A nanobody against a YceI family protein

The target is a YceI family protein from Methylovorus, or possibly one domain of it: MSVVHSRLNAAFLPLALLSLAAFSVPAHADWVLNPQASDLSFVSIKKNSIAEIHHFKELSGSISDAGAFSLSIKLASVDTGIAVRDERMRNMLFDTAMFPSASVSGKTPANDYSSLPAGTSRIESLKFTLDLHGKNVELNSKVRVTSLSNNKLLISTIQPVIVDAANFELVAGIEKLREVAQLPAISTAVPVTLNLVFDRQ

The starting binder is a nanobody (VHH) of 119 residues: QVQLVESGGGLVQPGGSLRLSCAASGRYFRYYGMNWVRQPPGKGLEWVSGIDFNGSTTTYADSVEGRFTIIRDNDKKMVYLQMTSLKTEDTAVYYCARTNGENDRPDYEGQGTQVTVSS

Structure prediction before any mutation:
């Protein structure tokens, strides 16, 4: 019985060599959002008929030549023109301490937008995922991609994206906003429009 | 659901000072603007001072600017009116009032505290 002592010491060849393959490379960004030239707005309807337009002021995003795209929206940057309403939305609706950002992600067919002639445009039907309030929902948007120059794209919604607050567990937050503001109603259907400028890297 | 309780009034000589307090109830105090209004003897209500929900903006009636200071403490749910250089014209019942920020009308008012300025 002389076989016992050497096999246990050889069993500690570490699997750590496999962990080197787990390092992710940041997504390549061929086009980067220009936040100063971009806008994202949404419509809130109160009292069943009074529409107001609101914005998010802090946006970032990218498009790769392979067609991968992303948009990040800092939810604390909400701007309704009324400071107390912005604070209510941060805390009662979005819960920005828990969910600081909303994100949009998707992929188009591989298209090299750098070959789109300046001053021309193309209509794209996009399928994307919106991550908002910890919920991921697939949505569709019809957008126009315009080449402003060889180094600059404009992406604009042709039709609004309709966001249903119920899909994101946001109805309770809308009800809280309604109660605090002493309003009879706030709509849970939210039209969203965007005009996004991307600069070539 | 909301109660506002004013205190700190009293009798004071011209040129004197008082600090009024307003204690608020309710879990949403930090999400409302607050005001002081007053009712002089035999007269209607007049606006004195306002403060926004986070204390970043204060406003004053011309008759009190430079003499009165409005302060809020959202953790303690308190609003204060520091009054200095008091005049006989400042004699009134002082009320604390809450607004929702979407219109200018108060949606709650307190019961008031009496300030009397006389020699």
């Amino acid at each position: 019985m002389s076989v016992v002592h050497s096999r246990l010491n050889a069993a500690f060849l570490p699997l750590a060599l496999l962990s080197l393959a787990a390092f992710s490379v940041p997504a390549h960004a061929d086009w980067v959002l220009n936040p100063q030239a971009s806008d994202l707005s949404f419509v809130s309807i109160k009292k069943n008929s009074i529409a107001e337009i609101h914005h998010f002021k802090e946006l970032s995003g990218s498009i790769s030549d392979a067609g991968a795209f992303s948009l990040s929206i800092k939810l604390a940057s909400v701007d309704t023109g009324i400071a107390v309403r912005d604070e209510r939305m941060r805390n009662m609706l979005f819960d920005t301490a828990m969910f600081p950002s909303a994100s949009v992600s998707g992929k188009t067919p591989a298209n090299d937008y750098s070959s789109l002639p300046a001053g021309t445009s193309r209509i794209e039907s996009l399928k994307f995922t919106l991550d908002l309030h910890g919920k991921n929902v697939e949505l569709n948007s019809k957008v126009r991609v315009t080449s402003l120059s060889n180094n600059k794209l404009l992406i604009s919604t042709i039709q609004p994206v309709i966001v249903d607050a119920a899909n994101f567990e946001l109805v309770a937050g809308i009800e809280k906003l309604r109660e605090v503001a002493q309003l009879p109603a706030i709509s849970t259907a939210v039209p969203v429009t965007l005009n996004l400028v991307f600069d070539r890297q | 659901q909301v109660q506002l309780v004013e205190s700190g009034g009293g009798l004071v000589q011209p040129g004197g000072s008082l600090r009024l307090s307003c204690a608020a109830s309710g879990r949403y105090f930090r999400y409302y603007g607050m005001n002081w209004v007053r009712q002089p003897p035999g007269k209607g209500l007049e606006w004195v001072s306002g403060i926004d929900f986070n204390g970043s903006t204060t406003t004053y009636a011309d008759s009190v600017e430079g003499r009165f200071t409005i302060i809020r403490d959202n953790d303690k749910k308190m609003v204060y009116l520091q009054m200095t250089s008091l005049k006989t014209e400042d004699t009134a019942v002082y009320y604390c009032a809450r607004t929702n920020g979407e219109n200018d009308r108060p949606d709650y008012e307190g019961q008031g505290t009496q300030v009397t300025v006389s020699s």

Residues are numbered sequentially along each chain, not by an antibody scheme. The site on the target is largely helical, with one stretch running from Ala83 to Met92 and another carrying Glu179, Val180 and Ala181. Lys46, on a strand, and the loop residues Ile82, Gln182 and Leu183 also belong to it.

In the starting binder, Tyr31 and Phe53 lie against the first stretch and Tyr32 against the second, while Tyr28 and Asn100 reach both. The binder's Glu102 pairs with target Lys46 and Arg85, and its Asp107 rests on target Gln182. Each round mutates the best binder so far, called the reference, which is initially the starting design. All structures and effects on binding are computed, not measured, and reflect how a predicted interface is judged.

Round 1 applies Tyr31Val to the binder, and predicted binding goes down sharply. Tyr31 lies across target Glu87, Arg88, Asn91 and Met92, with a hydrogen bond to Asn91 and another from its backbone to Arg88. The valine variant has no reliable modelled position on the target, probably because a short, branched side chain cannot cover this much helix surface.

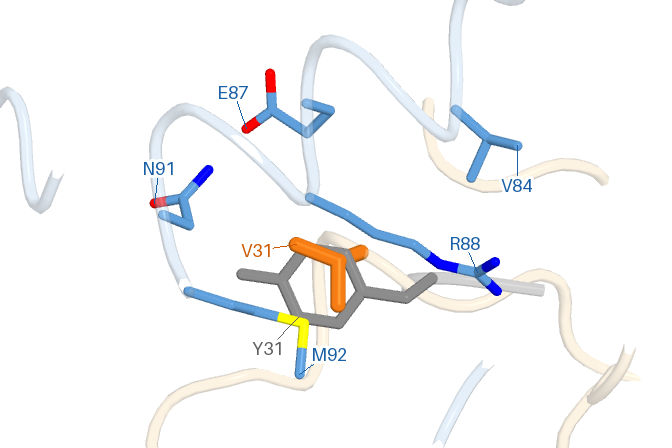
Tyr31Val beside target Glu87, Arg88, Asn91 and Met92, with the old side chain in gray, the new one in orange and target residues in blue. In every panel, a dashed line is a polar contact in that particular model; a bond that most other predictions lack is treated as absent in the text.

Round 2 sets Tyr32Leu against the reference, and the variant is predicted to bind far more weakly. Tyr32 touches target Val180 and hydrogen-bonds to its backbone. Leucine is hydrophobic enough for a valine neighbor but has neither ring nor hydroxyl, and either loss may explain why no dependable complex emerges.

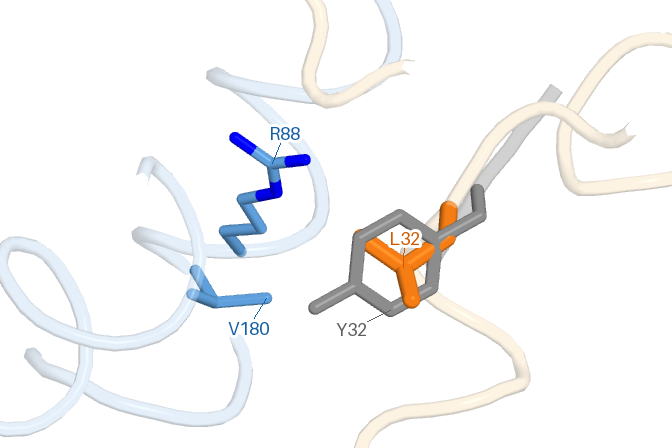
Tyr32Leu with target Arg88 and Val180.

Carrying Asn100Tyr in round 3, the binder is expected to bind far worse than the reference. Asn100 links the two helical stretches, hydrogen-bonding through its backbone to target Arg88 and also to the backbone of target Ala181. With tyrosine the docking becomes uncertain, which suggests that a large ring cannot stand in for the compact amide.

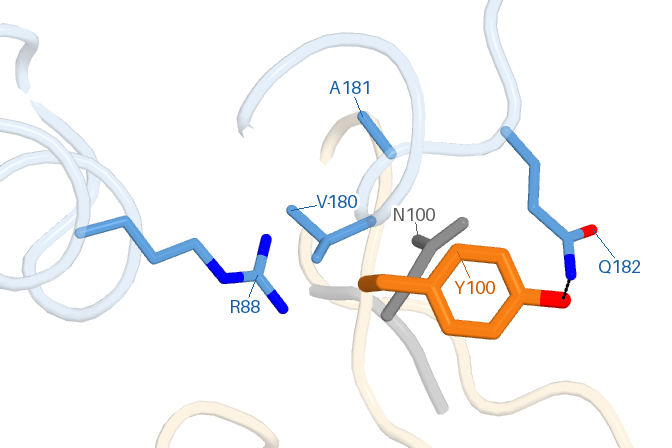
Asn100Tyr with target Arg88, Val180, Ala181 and Gln182.

Against the reference, Tyr32Val in round 4 loses heavily on predicted binding. The variant cannot be placed with confidence. Valine is shorter still than leucine, and it plausibly lacks both the reach and the polar group with which tyrosine engages target Val180.

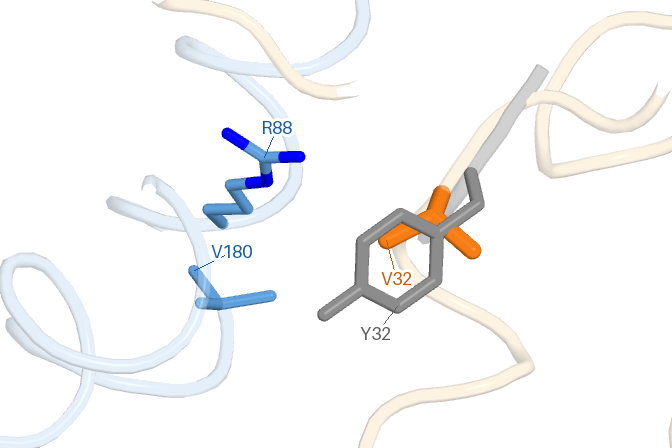
Tyr32Val with target Arg88 and Val180.

Versus the reference, Tyr31Trp in round 5 is computed to bind far worse. Tryptophan is aromatic, yet no trustworthy arrangement replaces tyrosine's contacts along the target helix from Glu87 to Met92. Taken with valine, this suggests that the surface selects for shape, and that a fused double ring is a poor match.

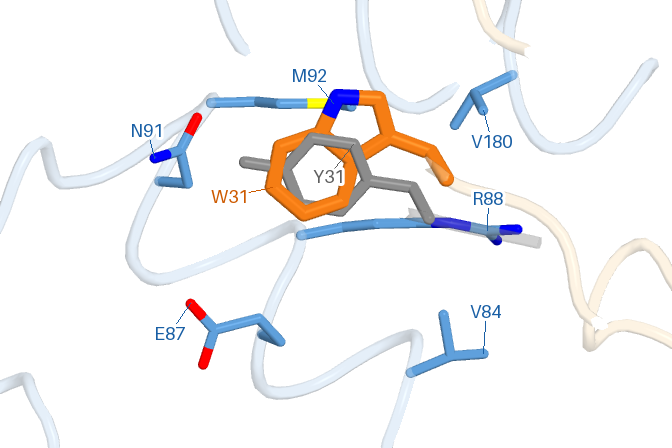
Tyr31Trp with target Glu87, Arg88, Asn91, Met92 and Val180.

When Phe53Val is applied in round 6, predicted binding falls steeply. Phe53 covers target Ala83, Val84 and Glu87, where small nonpolar side chains and the carbon stem of a glutamate offer a seat for a ring. Valine presumably leaves much of that seat empty, and the binder's position is no longer well defined.

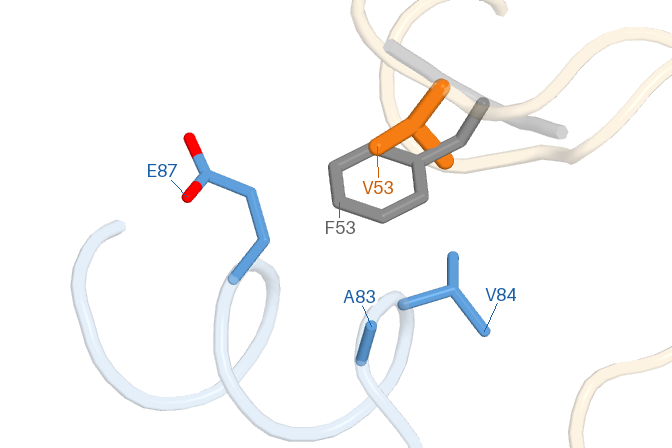
Phe53Val with target Ala83, Val84 and Glu87.

Round 7 compares Tyr31Gln with the reference, and the variant is modelled as a much weaker binder. Glutamine could in principle hydrogen-bond to target Asn91 as tyrosine does, but no convincing complex results. The likely deficit is the flat face that tyrosine lays against target Arg88 and Met92.

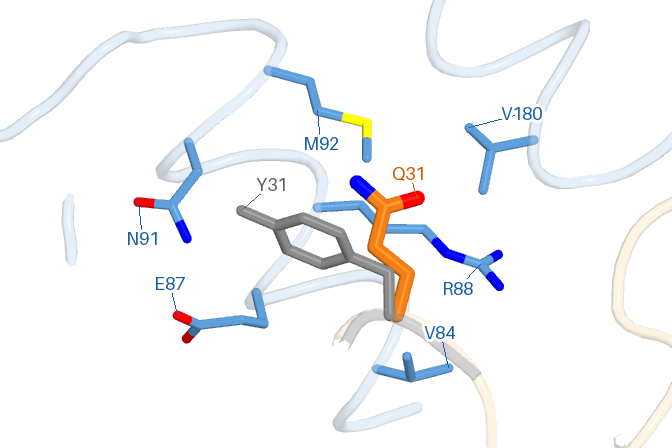
Tyr31Gln, laid onto the reference pose, with target Glu87, Arg88, Asn91 and Met92.

With Phe53Leu in round 8, the binder is predicted to bind far worse than the reference. Leucine is closer to phenylalanine in size than valine is, but it too leaves the docking unresolved. The target patch around Ala83 and Val84 appears to need a ring's length or flatness beyond simple hydrophobicity.

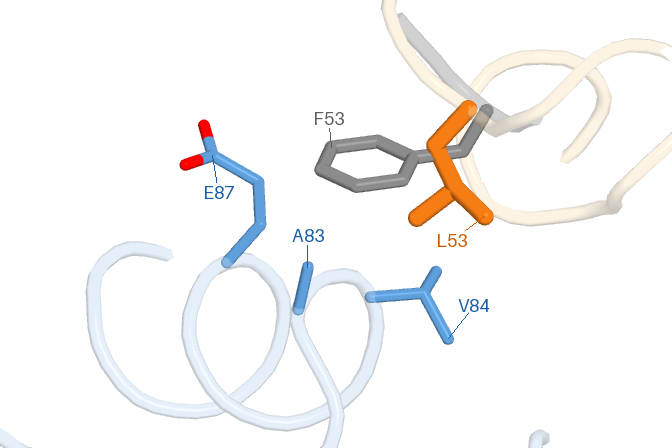
Phe53Leu, laid onto the reference pose, with target Ala83, Val84 and Glu87.

In round 9, Glu102Tyr loses to the reference by a wide margin in computed binding. Glu102 forms salt bridges with target Lys46 and Arg85, whereas the variant finds no secure placement. A neutral ring cannot balance these positive charges, which is the probable cause.

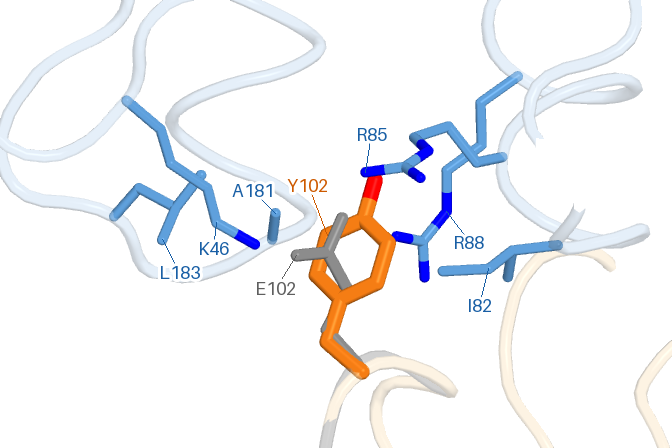
Glu102Tyr with target Lys46, Ile82, Arg85 and Leu183.

Compared with the reference, Asn100Gly in round 10 is expected to bind far worse. Asparagine's links to target Arg88 and Ala181 give way to an ill-defined complex. Glycine removes the side chain and frees the backbone, and since tyrosine also fares badly, asparagine may help to shape this binder loop.

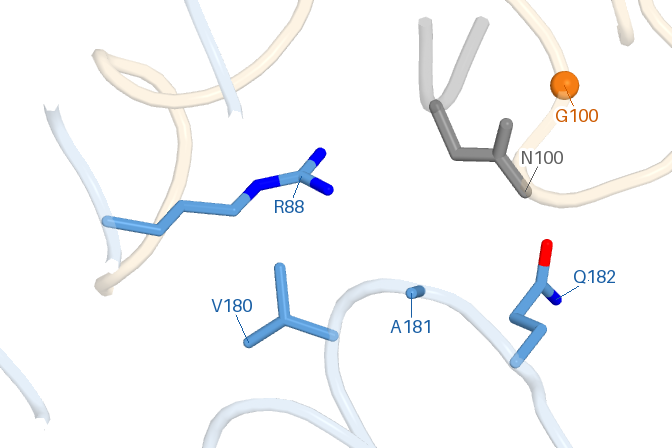
Asn100Gly, laid onto the reference pose, with target Arg88, Ala181 and Gln182.

When round 11 applies Gly101Ile, predicted binding goes up, and the variant becomes the reference. Glycine only grazes target Ile82 and Val84, while isoleucine settles against Ile82 and Arg85. A branched hydrocarbon suits both another isoleucine and the aliphatic part of an arginine, so the gain plausibly comes from filling unused space.

The rest of the interface shifts too. Target Glu179 gains a salt bridge from binder Arg27 and a hydrogen bond from binder Tyr28. The binder's Glu102 now leans on target Lys46 but loses its salt bridge to Arg85, and its Asn100 gives up the hydrogen bonds to target Arg88 and Ala181. Those particular bonds are evidently dispensable in this setting.

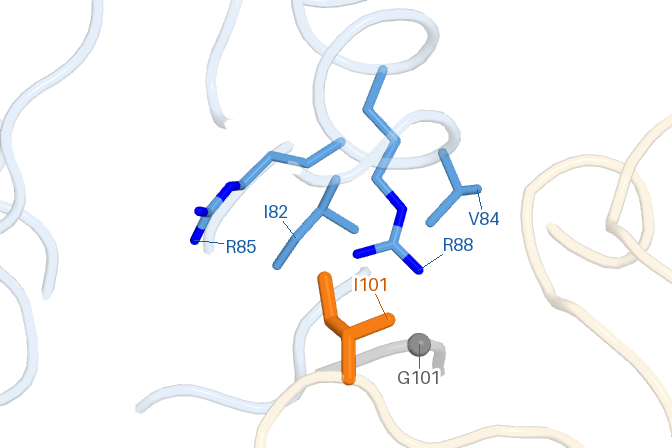
Gly101Ile with target Ile82, Val84, Arg85 and Arg88.

Round 12 sets Tyr31Phe against this reference, and the variant is predicted to bind more tightly, so it is carried forward together with Gly101Ile. Phenylalanine keeps the contacts with target Glu87, Arg88, Asn91 and Met92, and its backbone still bonds to Arg88. The hydrogen bond to Asn91 disappears, as do the links from binder Arg27 and Tyr28 to target Glu179.

Read alongside valine, tryptophan and glutamine, this points to the single six-membered ring as the useful feature. Lost bonds do not in themselves explain a gain, though a hydroxyl can cost more to strip of water than its hydrogen bond repays.

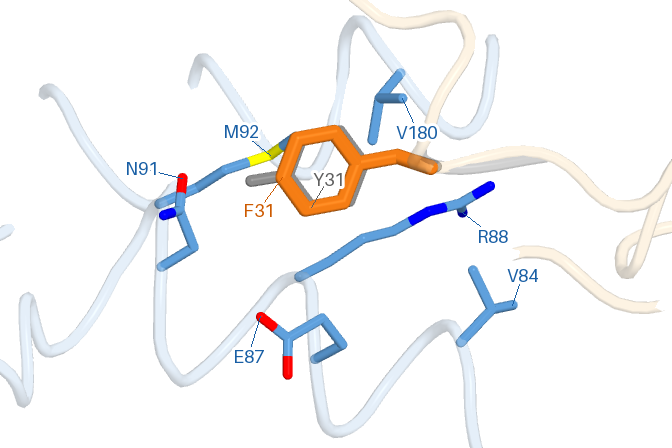
Tyr31Phe with target Glu87, Arg88, Asn91 and Met92.

Carrying Glu102Leu in round 13, the binder is computed to bind far worse than the reference. Glu102 at this stage lies against target Lys46 and Leu183 and retains its salt bridge to Lys46. Leucine might supply the nonpolar contact, yet the variant has no reliable docking, which suggests that the charge matters.

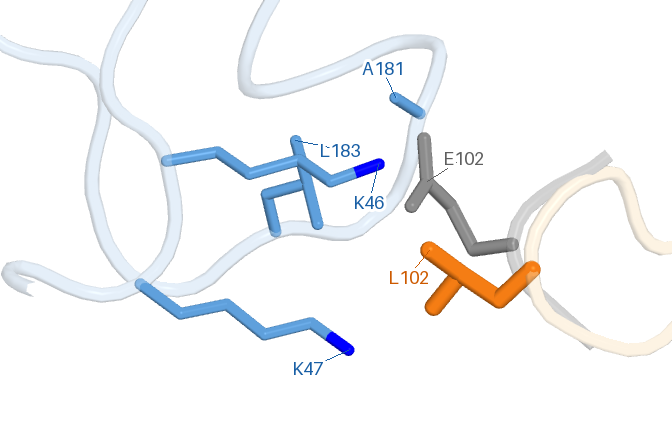
Glu102Leu, laid onto the reference pose, with target Lys46, Lys47, Ala181 and Leu183.

Against the reference, Glu102Trp in round 14 loses badly on predicted binding. The complex is again uncertain, and a large ring surface apparently cannot make up for the ion pair with target Lys46. Tyrosine, leucine and tryptophan all lack the carboxylate, although their shapes may also count against them.

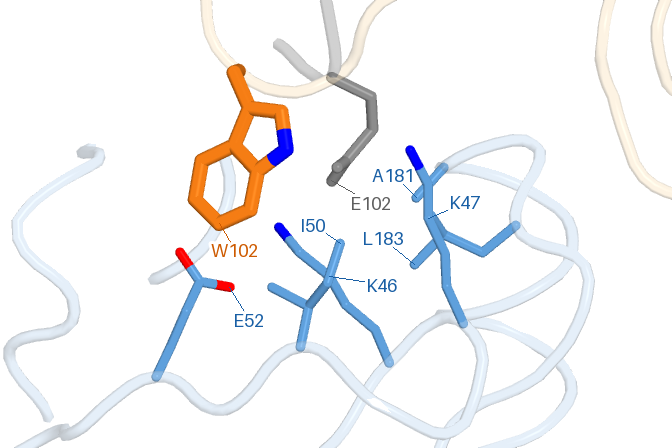
Glu102Trp with target Lys46, Lys47, Ile50, Glu52 and Leu183.

Versus the reference, Tyr32Ile in round 15 is predicted to bind worse. Isoleucine still touches target Val180 but makes no hydrogen bond to its backbone, and binder Arg98 comes close to the like-charged target Arg88. Binder Arg27 and Tyr28 regain their links to target Glu179, but the missing bond and the repulsion probably outweigh them. The drop is milder than with leucine or valine, though those were made in a different reference and cannot be compared directly.

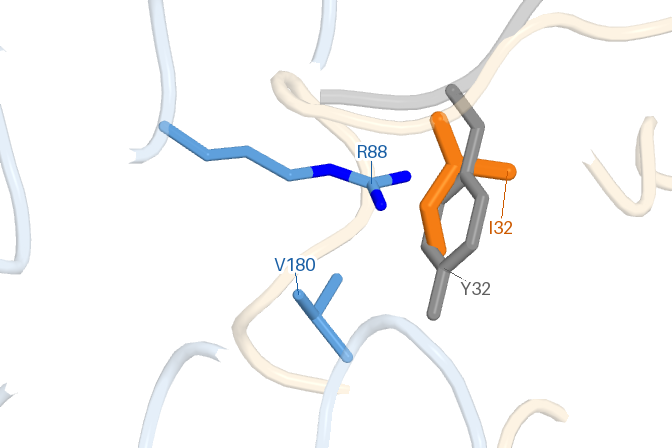
Tyr32Ile with target Arg88 and Val180.

When Gly33Asp is applied in round 16, computed binding rises, and the mutation joins Gly101Ile and Tyr31Phe in the reference. Glycine has no consistent contact with the target, and aspartate only brushes target Val84. Elsewhere, binder Tyr28 recovers its hydrogen bond to target Glu179. So faint a direct contact does not explain the gain, which may arise indirectly through the conformation of the binder loop.

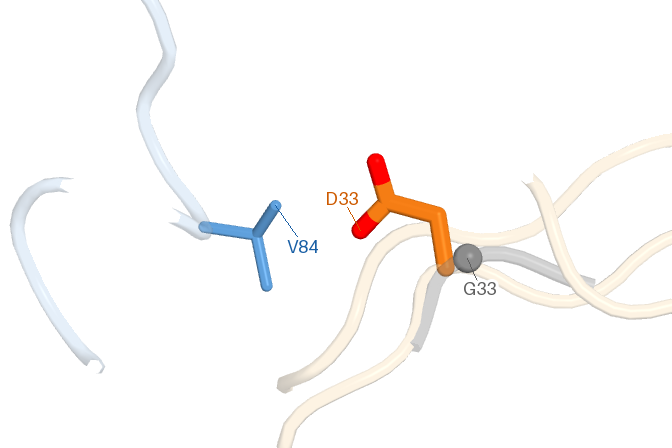
Gly33Asp with target Val84.

Round 17 compares Phe53Tyr with the reference, and the two are predicted to bind about equally, so phenylalanine stays. Tyrosine covers the same target residues, Ala83, Val84 and Glu87, and its hydroxyl adds no hydrogen bond to the target. After valine and leucine, this supports the view that the ring is what counts here.

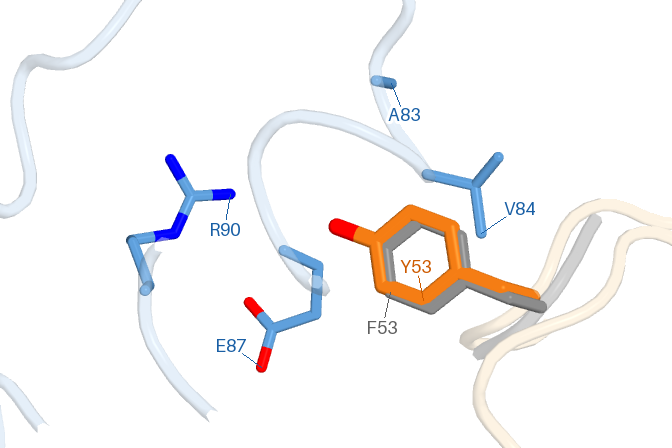
Phe53Tyr with target Ala83, Val84, Glu87 and Arg90.

The best design overall carries Tyr31Phe, Gly33Asp and Gly101Ile. It is predicted to bind far better than the starting nanobody, and its interface is modelled with confidence.

Its sequence is: QVQLVESGGGLVQPGGSLRLSCAASGRYFRFYDMNWVRQPPGKGLEWVSGIDFNGSTTTYADSVEGRFTIIRDNDKKMVYLQMTSLKTEDTAVYYCARTNIENDRPDYEGQGTQVTVSS

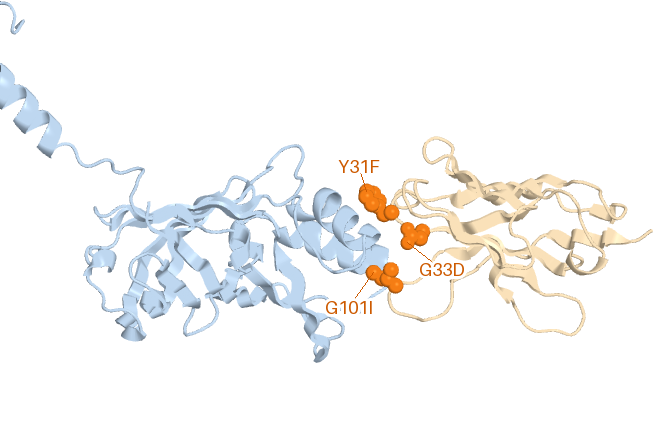
The whole final complex, with the target in pale blue, the binder in pale orange and the side chains that differ from the start as orange spheres.

Against this target, the predictions favor a binder that lays aromatic rings on the helices. Position 31 does best with phenylalanine over target Glu87, Arg88, Asn91 and Met92, and position 53 takes phenylalanine or tyrosine over target Ala83, Val84 and Glu87. Position 32 favors tyrosine, which bonds to the backbone of target Val180. Binder Tyr28, never varied, adds contacts with target Met92, Glu179 and Val180.

Beyond the rings, the predictions favor isoleucine at binder position 101 against target Ile82 and Arg85, and glutamate at 102 opposite target Lys46. Aspartate at 33 helps for reasons that remain unclear, and asparagine is best kept at 100, although it was tested only in the starting design. They disfavor aliphatic replacements for the rings at 31, 32 and 53, tryptophan or glutamine at 31, glycine or tyrosine at 100, and uncharged hydrophobic side chains at 102.